Side-chain changes in a minibinder against an HPt domain protein

The target was an HPt (histidine-containing phosphotransfer) domain-containing protein from Rhodobacterales.

Target sequence: MIDWKRIEELRAEVGEKDFTEVASIFLEEVDETVARIRNAPNPNSLQQDLHFLKGSSMNLGFTAFSSLCYEGEIAARRGDVAQIDLLKLFETYTHSREEFLKNVVL

Starting minibinder sequence: LSPSERKEKVRELENLFRSLTKILKRIARVIAEARGKAETLGKVVEAGDDPEKAAELERQIARLAEIIADFLEGAGNKVKQIIEVANQ

Computed backbone of the complex, before any changes:
Amino acid sequence: MIDWKRIEELRAEVGEKDFTEVASIFLEEVDETVARIRNAPNPNSLQQDLHFLKGSSMNLGFTAFSSLCYEGEIAARRGDVAQIDLLKLFETYTHSREEFLKNVVL
Amino acid sequence: LSPSERKEKVRELENLFRSLTKILKRIARVIAEARGKAETLGKVVEAGDDPEKAAELERQIARLAEIIADFLEGAGNKVKQIIEVANQ
């Protein structure tokens, strides 16, 4: 789920050019981080990655993905990495990314 | 480390440094945009006739700064990953 009110507020506040640059950075960095977690899971870095993903996705209005990252961050902090549903996290990002790009031209 | 393991380590480091360089360059562009808004804000304040525009620019600068802070944290995480891989 995407908070479109949050996205449109950001776009209006920073202007189209700055919004496009920010959104491009966000998508590239999340794509890279998700790919790394998927291909080579590393418990030593997972908490930090989820913390980054939570904060950046919240600012971009990727609220469903951000919530899963927060839950995962908490679980990783507890040492309970096995309970993190990485598949759901990846699927939620994919759906959010697709929906975002249907409505935003980068 | 075996030769194949060391070769993979080199590939990982090369990719991480490339990624770090790319995000830092992009962050620098966002910083330049924010600085441009600060320069514009200075002119609006000096003219003294558009307090609503000044407030708008202040909000824009604050939003960009928050986003820059997030991206710098991401860059810091890439540096931590480089350290970890180098020490394998």

All structures and all effects on binding were predicted by computation, and none was checked by measurement.

Mutant 1. The starting design received K78->L and K80->E in its second helix, and the predicted effect was strongly positive. K78 had formed salt bridges with target E29 and E32, whereas leucine only grazed target R36. At position 80, glutamate turned a faint contact with target Q48 into a hydrogen bond. Binder K22 moved its salt bridge from target E28 to E32, and binder R26 left target E21 and S24 to lie against E28 and E29. The gain could not be assigned to either change alone. This mutant became the working design.

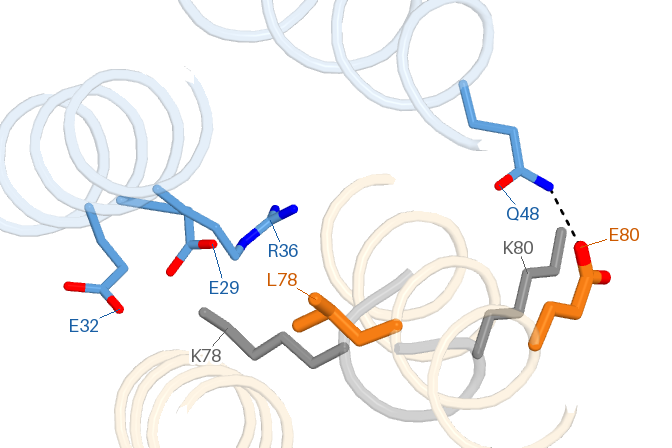
K78->L and K80->E, with old side chains in gray, new ones in orange, and target E29, E32, R36 and Q48 in blue. Only one of the repeated predictions is pictured each time, with dashes for its possible hydrogen bonds; only those that persist from model to model count as bonds in the text.

Mutant 2. K22->N in the binder's first helix and Q60->E in its second were together expected to reduce affinity sharply. K22 had paired with target E32 and Q60 had rested on target V14, but the mutant could not be placed reliably on the target. Removing a positive charge and adding a negative one may both have been unfavorable against such an acidic surface. Neither change was kept.

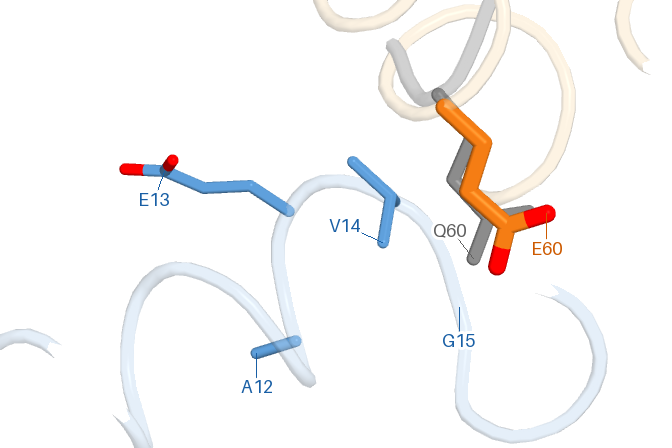
Q60->E, laid onto the earlier design's pose, with target A12, E13, V14 and G15.

Mutant 3. K37->A, in the first helix, was predicted to be highly deleterious. The lysine had lain against target D18, formed a salt bridge with it and donated a hydrogen bond to the backbone of target V14. With alanine, no convincing complex emerged. A methyl group has neither the reach nor the charge for these interactions, which suggested that K37 anchored this end of the helix. The lysine stayed.

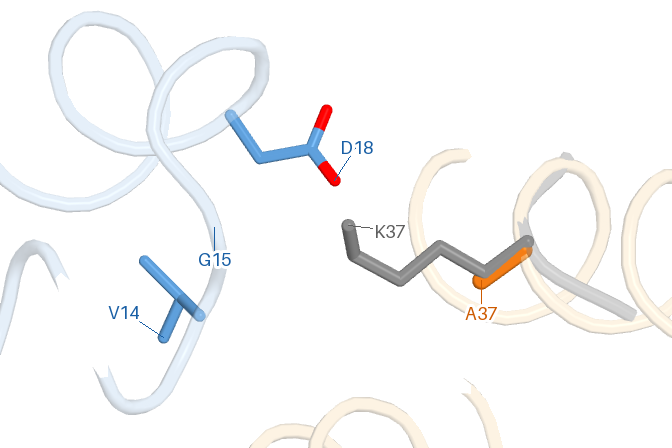
K37->A, superimposed on the earlier design's pose, beside target V14, G15 and D18.

Mutant 4. The second-helix change R63->K was predicted to be neutral. Like arginine, lysine lay against target E13 and formed a salt bridge with it, while sitting close to the positive charge of target R6. The hydrogen bond to target N59 disappeared, so that bond probably contributed little. With nothing gained, the working design retained R63.

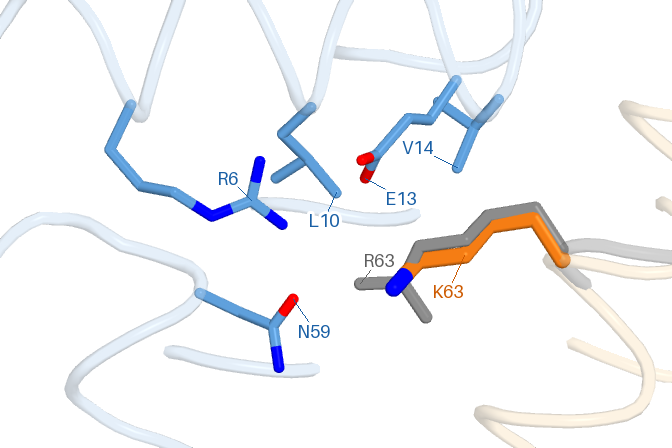
R63->K among target R6, L10, E13, V14 and N59.

Mutant 5. Made on its own, Q60->E had a strongly negative predicted effect. Glutamine had contacted target V14, and the glutamate version had no dependable bound arrangement. The two side chains are nearly the same shape, so the site may have needed the neutral amide, with an acid a poor substitute near target E13. This change alone was enough for a loss like that of mutant 2, leaving the effect of K22->N unknown. It was discarded.

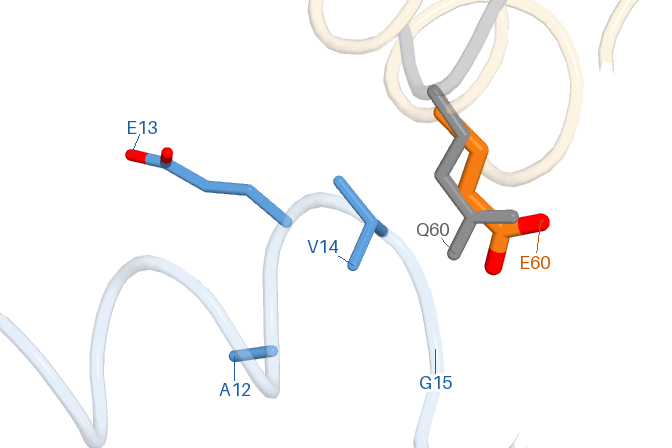
Q60->E next to target A12, E13, V14 and G15.

Mutant 6. R26->Y and V30->A, one turn apart on the first helix, were expected to hurt considerably. R26 had stretched across target I25, E28 and E29, forming salt bridges with both glutamates, and V30 had also touched I25. The position of the mutant on the target was uncertain. Tyrosine lacks the positive charge and alanine offers less nonpolar surface than valine, so either change could have been responsible. Both were dropped.

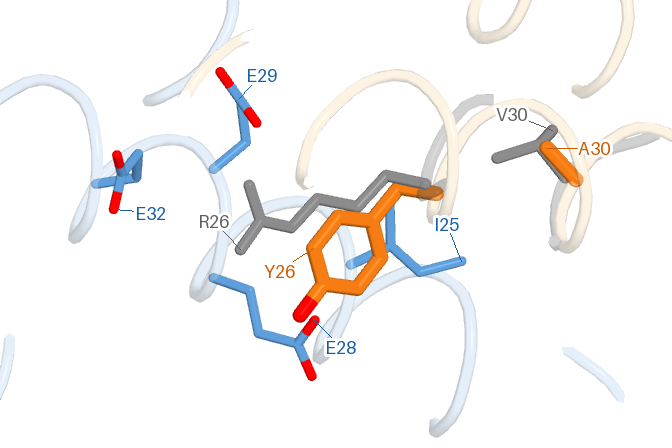
R26->Y and V30->A, overlaid on the earlier design's pose, with target I25, E28, E29 and E32.

Mutant 7. Q60->Y was predicted to be strongly deleterious. Tyrosine still rested on target V14, as glutamine had. Elsewhere, binder K37 lost its hydrogen bond to the V14 backbone, binder E33 drew away from target E21, and binder F71 gained contact with target E29. The ring may have disturbed the fit around V14, although these contacts did not fully explain so large a loss. Along with Q60->E, this suggested that both the size and the chemistry of glutamine mattered, and it remained in place.

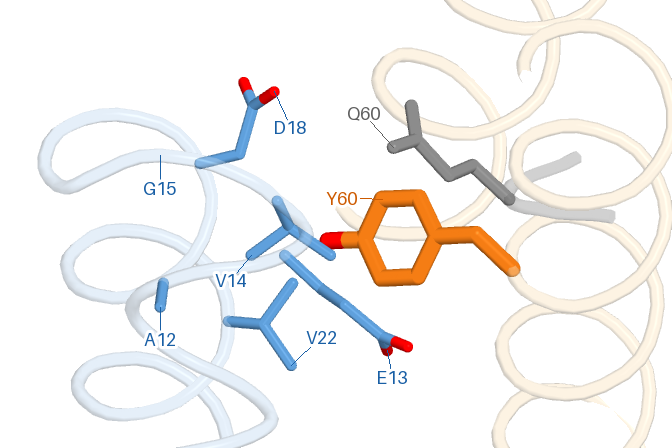
Q60->Y with target residues including E13, V14, G15 and D18.

Mutant 8. For G74->P, within the second helix, the predicted effect was negative. Glycine had hardly reached target F52, whereas proline sat against it, and binder F71 added a contact with target E29. Farther along, however, binder E80 lost its hydrogen bond to target Q48, and binder Q81 lost its contact with target S45 and its hydrogen bond to D49. Proline cannot donate a backbone hydrogen bond and may have distorted the following turns of the helix. The working design was unchanged.

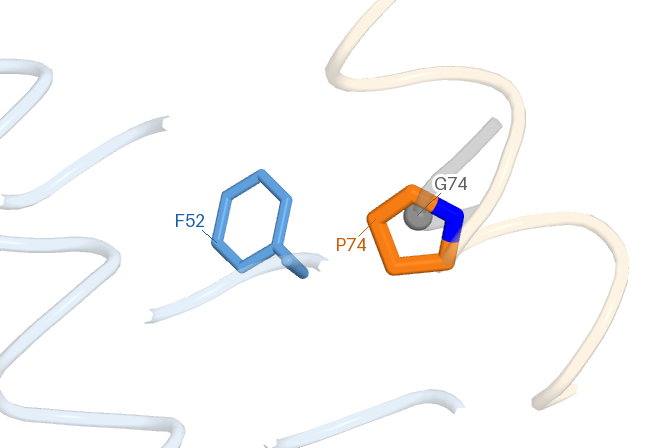
G74->P beside target F52.

Mutant 9. F71->Y, also in the second helix, was expected to reduce affinity greatly. Phenylalanine had nestled among target I25, F26 and F52, a hydrophobic patch on a largely polar face. The tyrosine mutant gave no trustworthy model of the complex. Its added hydroxyl probably lacked either room or a hydrogen-bonding partner there, a reminder that a conservative change can be costly in a nonpolar site. F71 was retained.

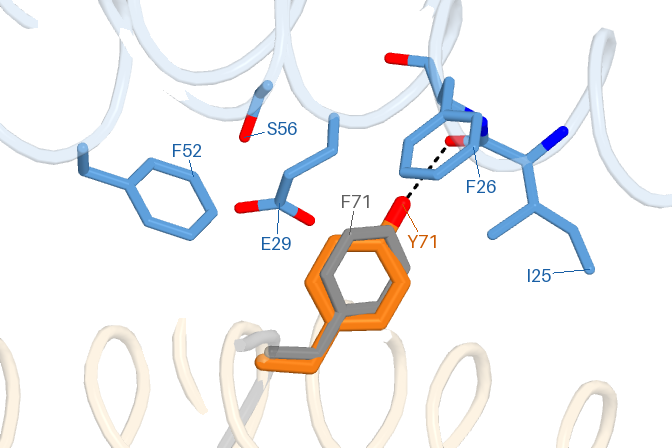
F71->Y amid target I25, F26, E29, F52 and S56.

Mutant 10. The neighboring changes R63->H and L64->V had a large negative predicted effect. R63 had interacted with target E13 and N59, and L64 had leaned on target V14; the new contacts could not be established with confidence. Histidine is shorter than arginine and mostly uncharged, while valine has less reach than leucine and is less suited to a helix. Either change, or their combination, might have caused the loss, and the pair was set aside.

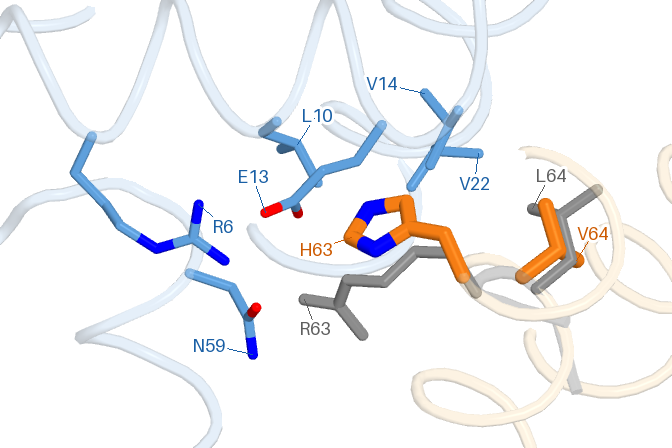
R63->H and L64->V, placed on the earlier design's pose, with target residues including E13, V14, V22 and N59.

Mutant 11. Combining K37->N in the first helix with E73->L in the second was predicted to be very deleterious. K37 had held target D18 and the V14 backbone, whereas E73 had only brushed target H51. No well-defined binding mode was found for the mutant. Given the result for K37->A, losing the long, positive side chain was the likelier cause, though E73->L was not tested alone. Neither change was carried forward.

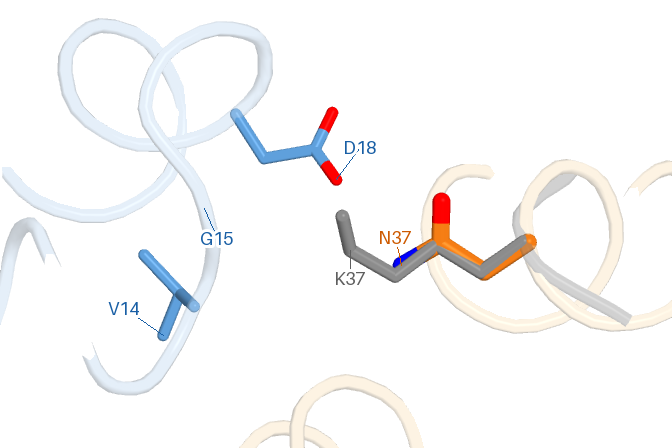
K37->N, mapped onto the earlier design's pose, near target V14, G15 and D18.

Mutant 12. V30->L, in the first helix, was expected to enhance affinity. Both side chains lay against target I25, while binder F71 exchanged its contact with target F52 for one with E29. Leucine reaches farther than valine and is a better helix former, so it may have covered I25 more fully or steadied the helix. This mutant became the working design, adding L30 to L78 and E80.

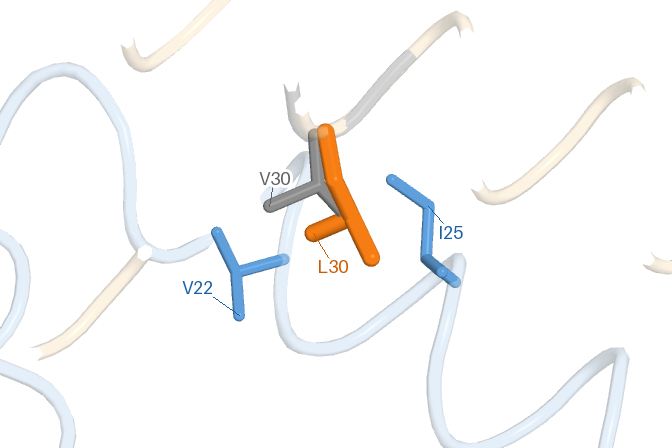
V30->L alongside target V22 and I25.

Mutant 13. S19->H in the first helix, made with D70->V in the second, was expected to hurt substantially. Serine had hydrogen-bonded to target E32; histidine bonded to target E29 instead and touched both glutamates. D70 had skimmed target F52, whereas valine met target S56. Binder E73 gained a hydrogen bond to target H51, but packing was lost between binder R26 and target E29, and between binder K37 and target D18. Those losses may have outweighed the gains, but the contacts offered no clear explanation. The mutant was not adopted.

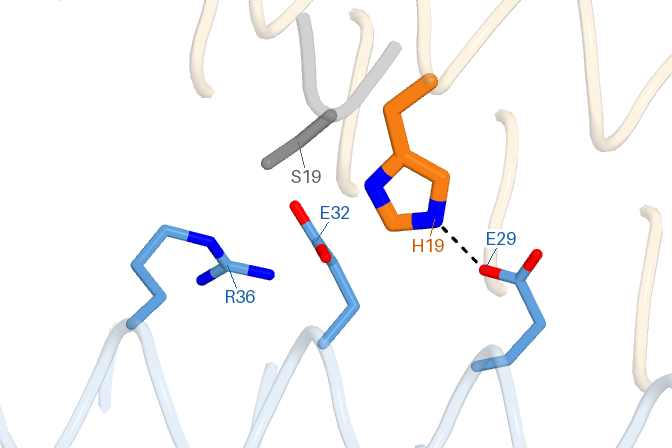
S19->H with target E29, E32 and R36.

Mutant 14. The predicted effect of R29->E with F71->D, one change on each helix, was severely negative. R29 had formed salt bridges with target E21 and E28 and touched I25, and F71 had covered target I25, F26 and E29. Modelling produced no credible placement for the mutant. One new acid would presumably have faced two glutamates, and the other would have met the hydrophobic patch. Their separate costs were unknown, and both were rejected.

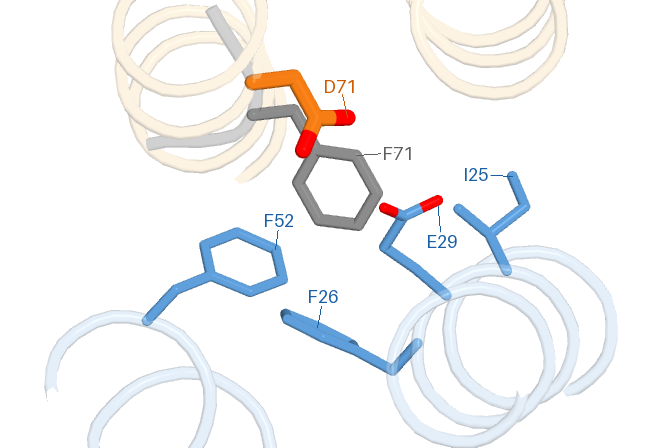
F71->D, laid over the earlier design's pose, among target I25, F26, E29 and F52.

Mutant 15. E33->I, in the first helix, was predicted to be beneficial. The glutamate had placed its negative charge close to target D18 and E21. Isoleucine lay against both residues, probably relieving the repulsion while meeting the carbon portions of their side chains. The gain came even though binder L64 lost contact with target V14. I33 joined the working design.

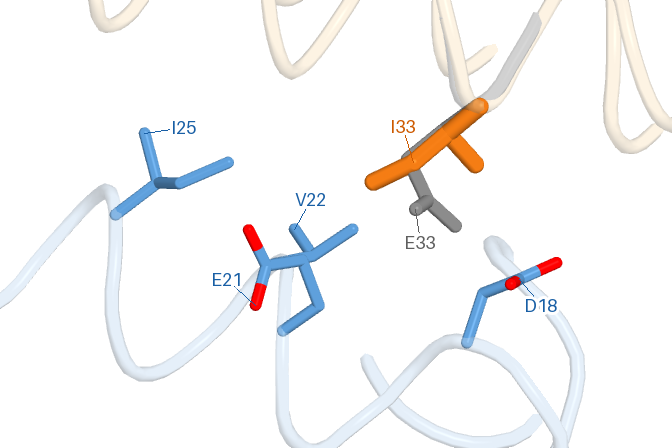
E33->I facing target D18, E21, V22 and I25.

Mutant 16. K37->W was expected to reduce affinity. Tryptophan lay against target V14 and D18 and hydrogen-bonded to D18, but lysine's salt bridge and its bond to the V14 backbone were gone. Binder Q60 switched from packing against V14 to bonding with its backbone, binder L78 settled against target R36, and binder R63 moved away from target R6. The ring seemed to compensate only partly for the missing positive charge, so K37 was kept.

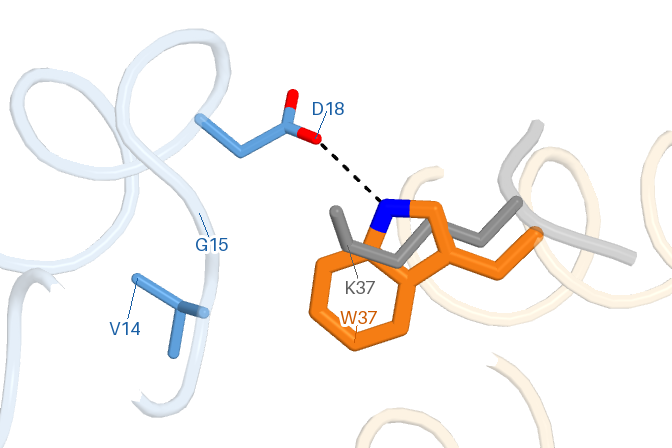
K37->W next to target V14, G15 and D18.

Mutant 17. R63->Q was predicted to make essentially no difference. Glutamine stayed against target E13 but gave up the salt bridge with it and the hydrogen bond to target N59. It also removed a positive charge from the vicinity of target R6, which may have offset those losses. Since lysine had been tolerated too, a long polar side chain that reached E13 appeared sufficient. The working design kept arginine.

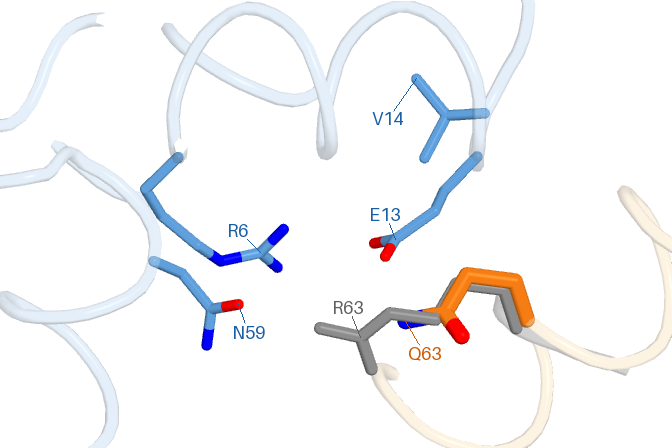
R63->Q with target R6, E13, V14 and N59.

The best design overall was mutant 15, which carried V30->L, E33->I, K78->L and K80->E. Its interface was modelled with confidence, and it was predicted to bind far better than the starting design.

Final minibinder sequence: LSPSERKEKVRELENLFRSLTKILKRIARLIAIARGKAETLGKVVEAGDDPEKAAELERQIARLAEIIADFLEGAGNLVEQIIEVANQ

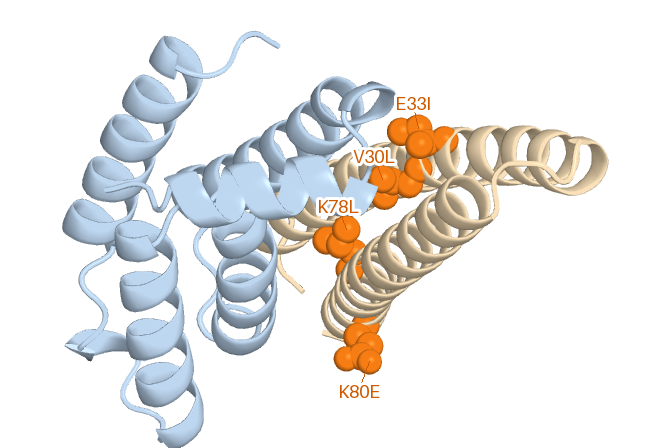
The whole final complex, with the target in pale blue, the binder in pale orange and the side chains that differ from the start as orange spheres.

Against this target, the predictions favored a small hydrophobic center flanked by positive charges. At the center, they preferred phenylalanine at binder position 71, against target I25 and F26, and leucine at 30, against I25, with binder I67 also touching F26. Along the first helix, binder K22, R26 and R29 paired with the target's row of glutamates, E21, E28, E29 and E32, although none of the three was changed alone. The clearest case for a positive charge was lysine at 37, opposite target D18. Nearby, at binder position 33, uncharged isoleucine was preferred to an acid.

On the second helix, the predictions favored glutamine at 60, beside target V14, and accepted arginine, lysine or glutamine at 63. Binder L78 and E80 were favored as a pair, in a stretch where E80, Q81 and E84 hydrogen-bonded to the target. They argued against placing acids opposite the target's acidic residues, replacing binder K37, putting glutamate or tyrosine at 60, adding polarity at 71 and introducing proline into the helix at 74.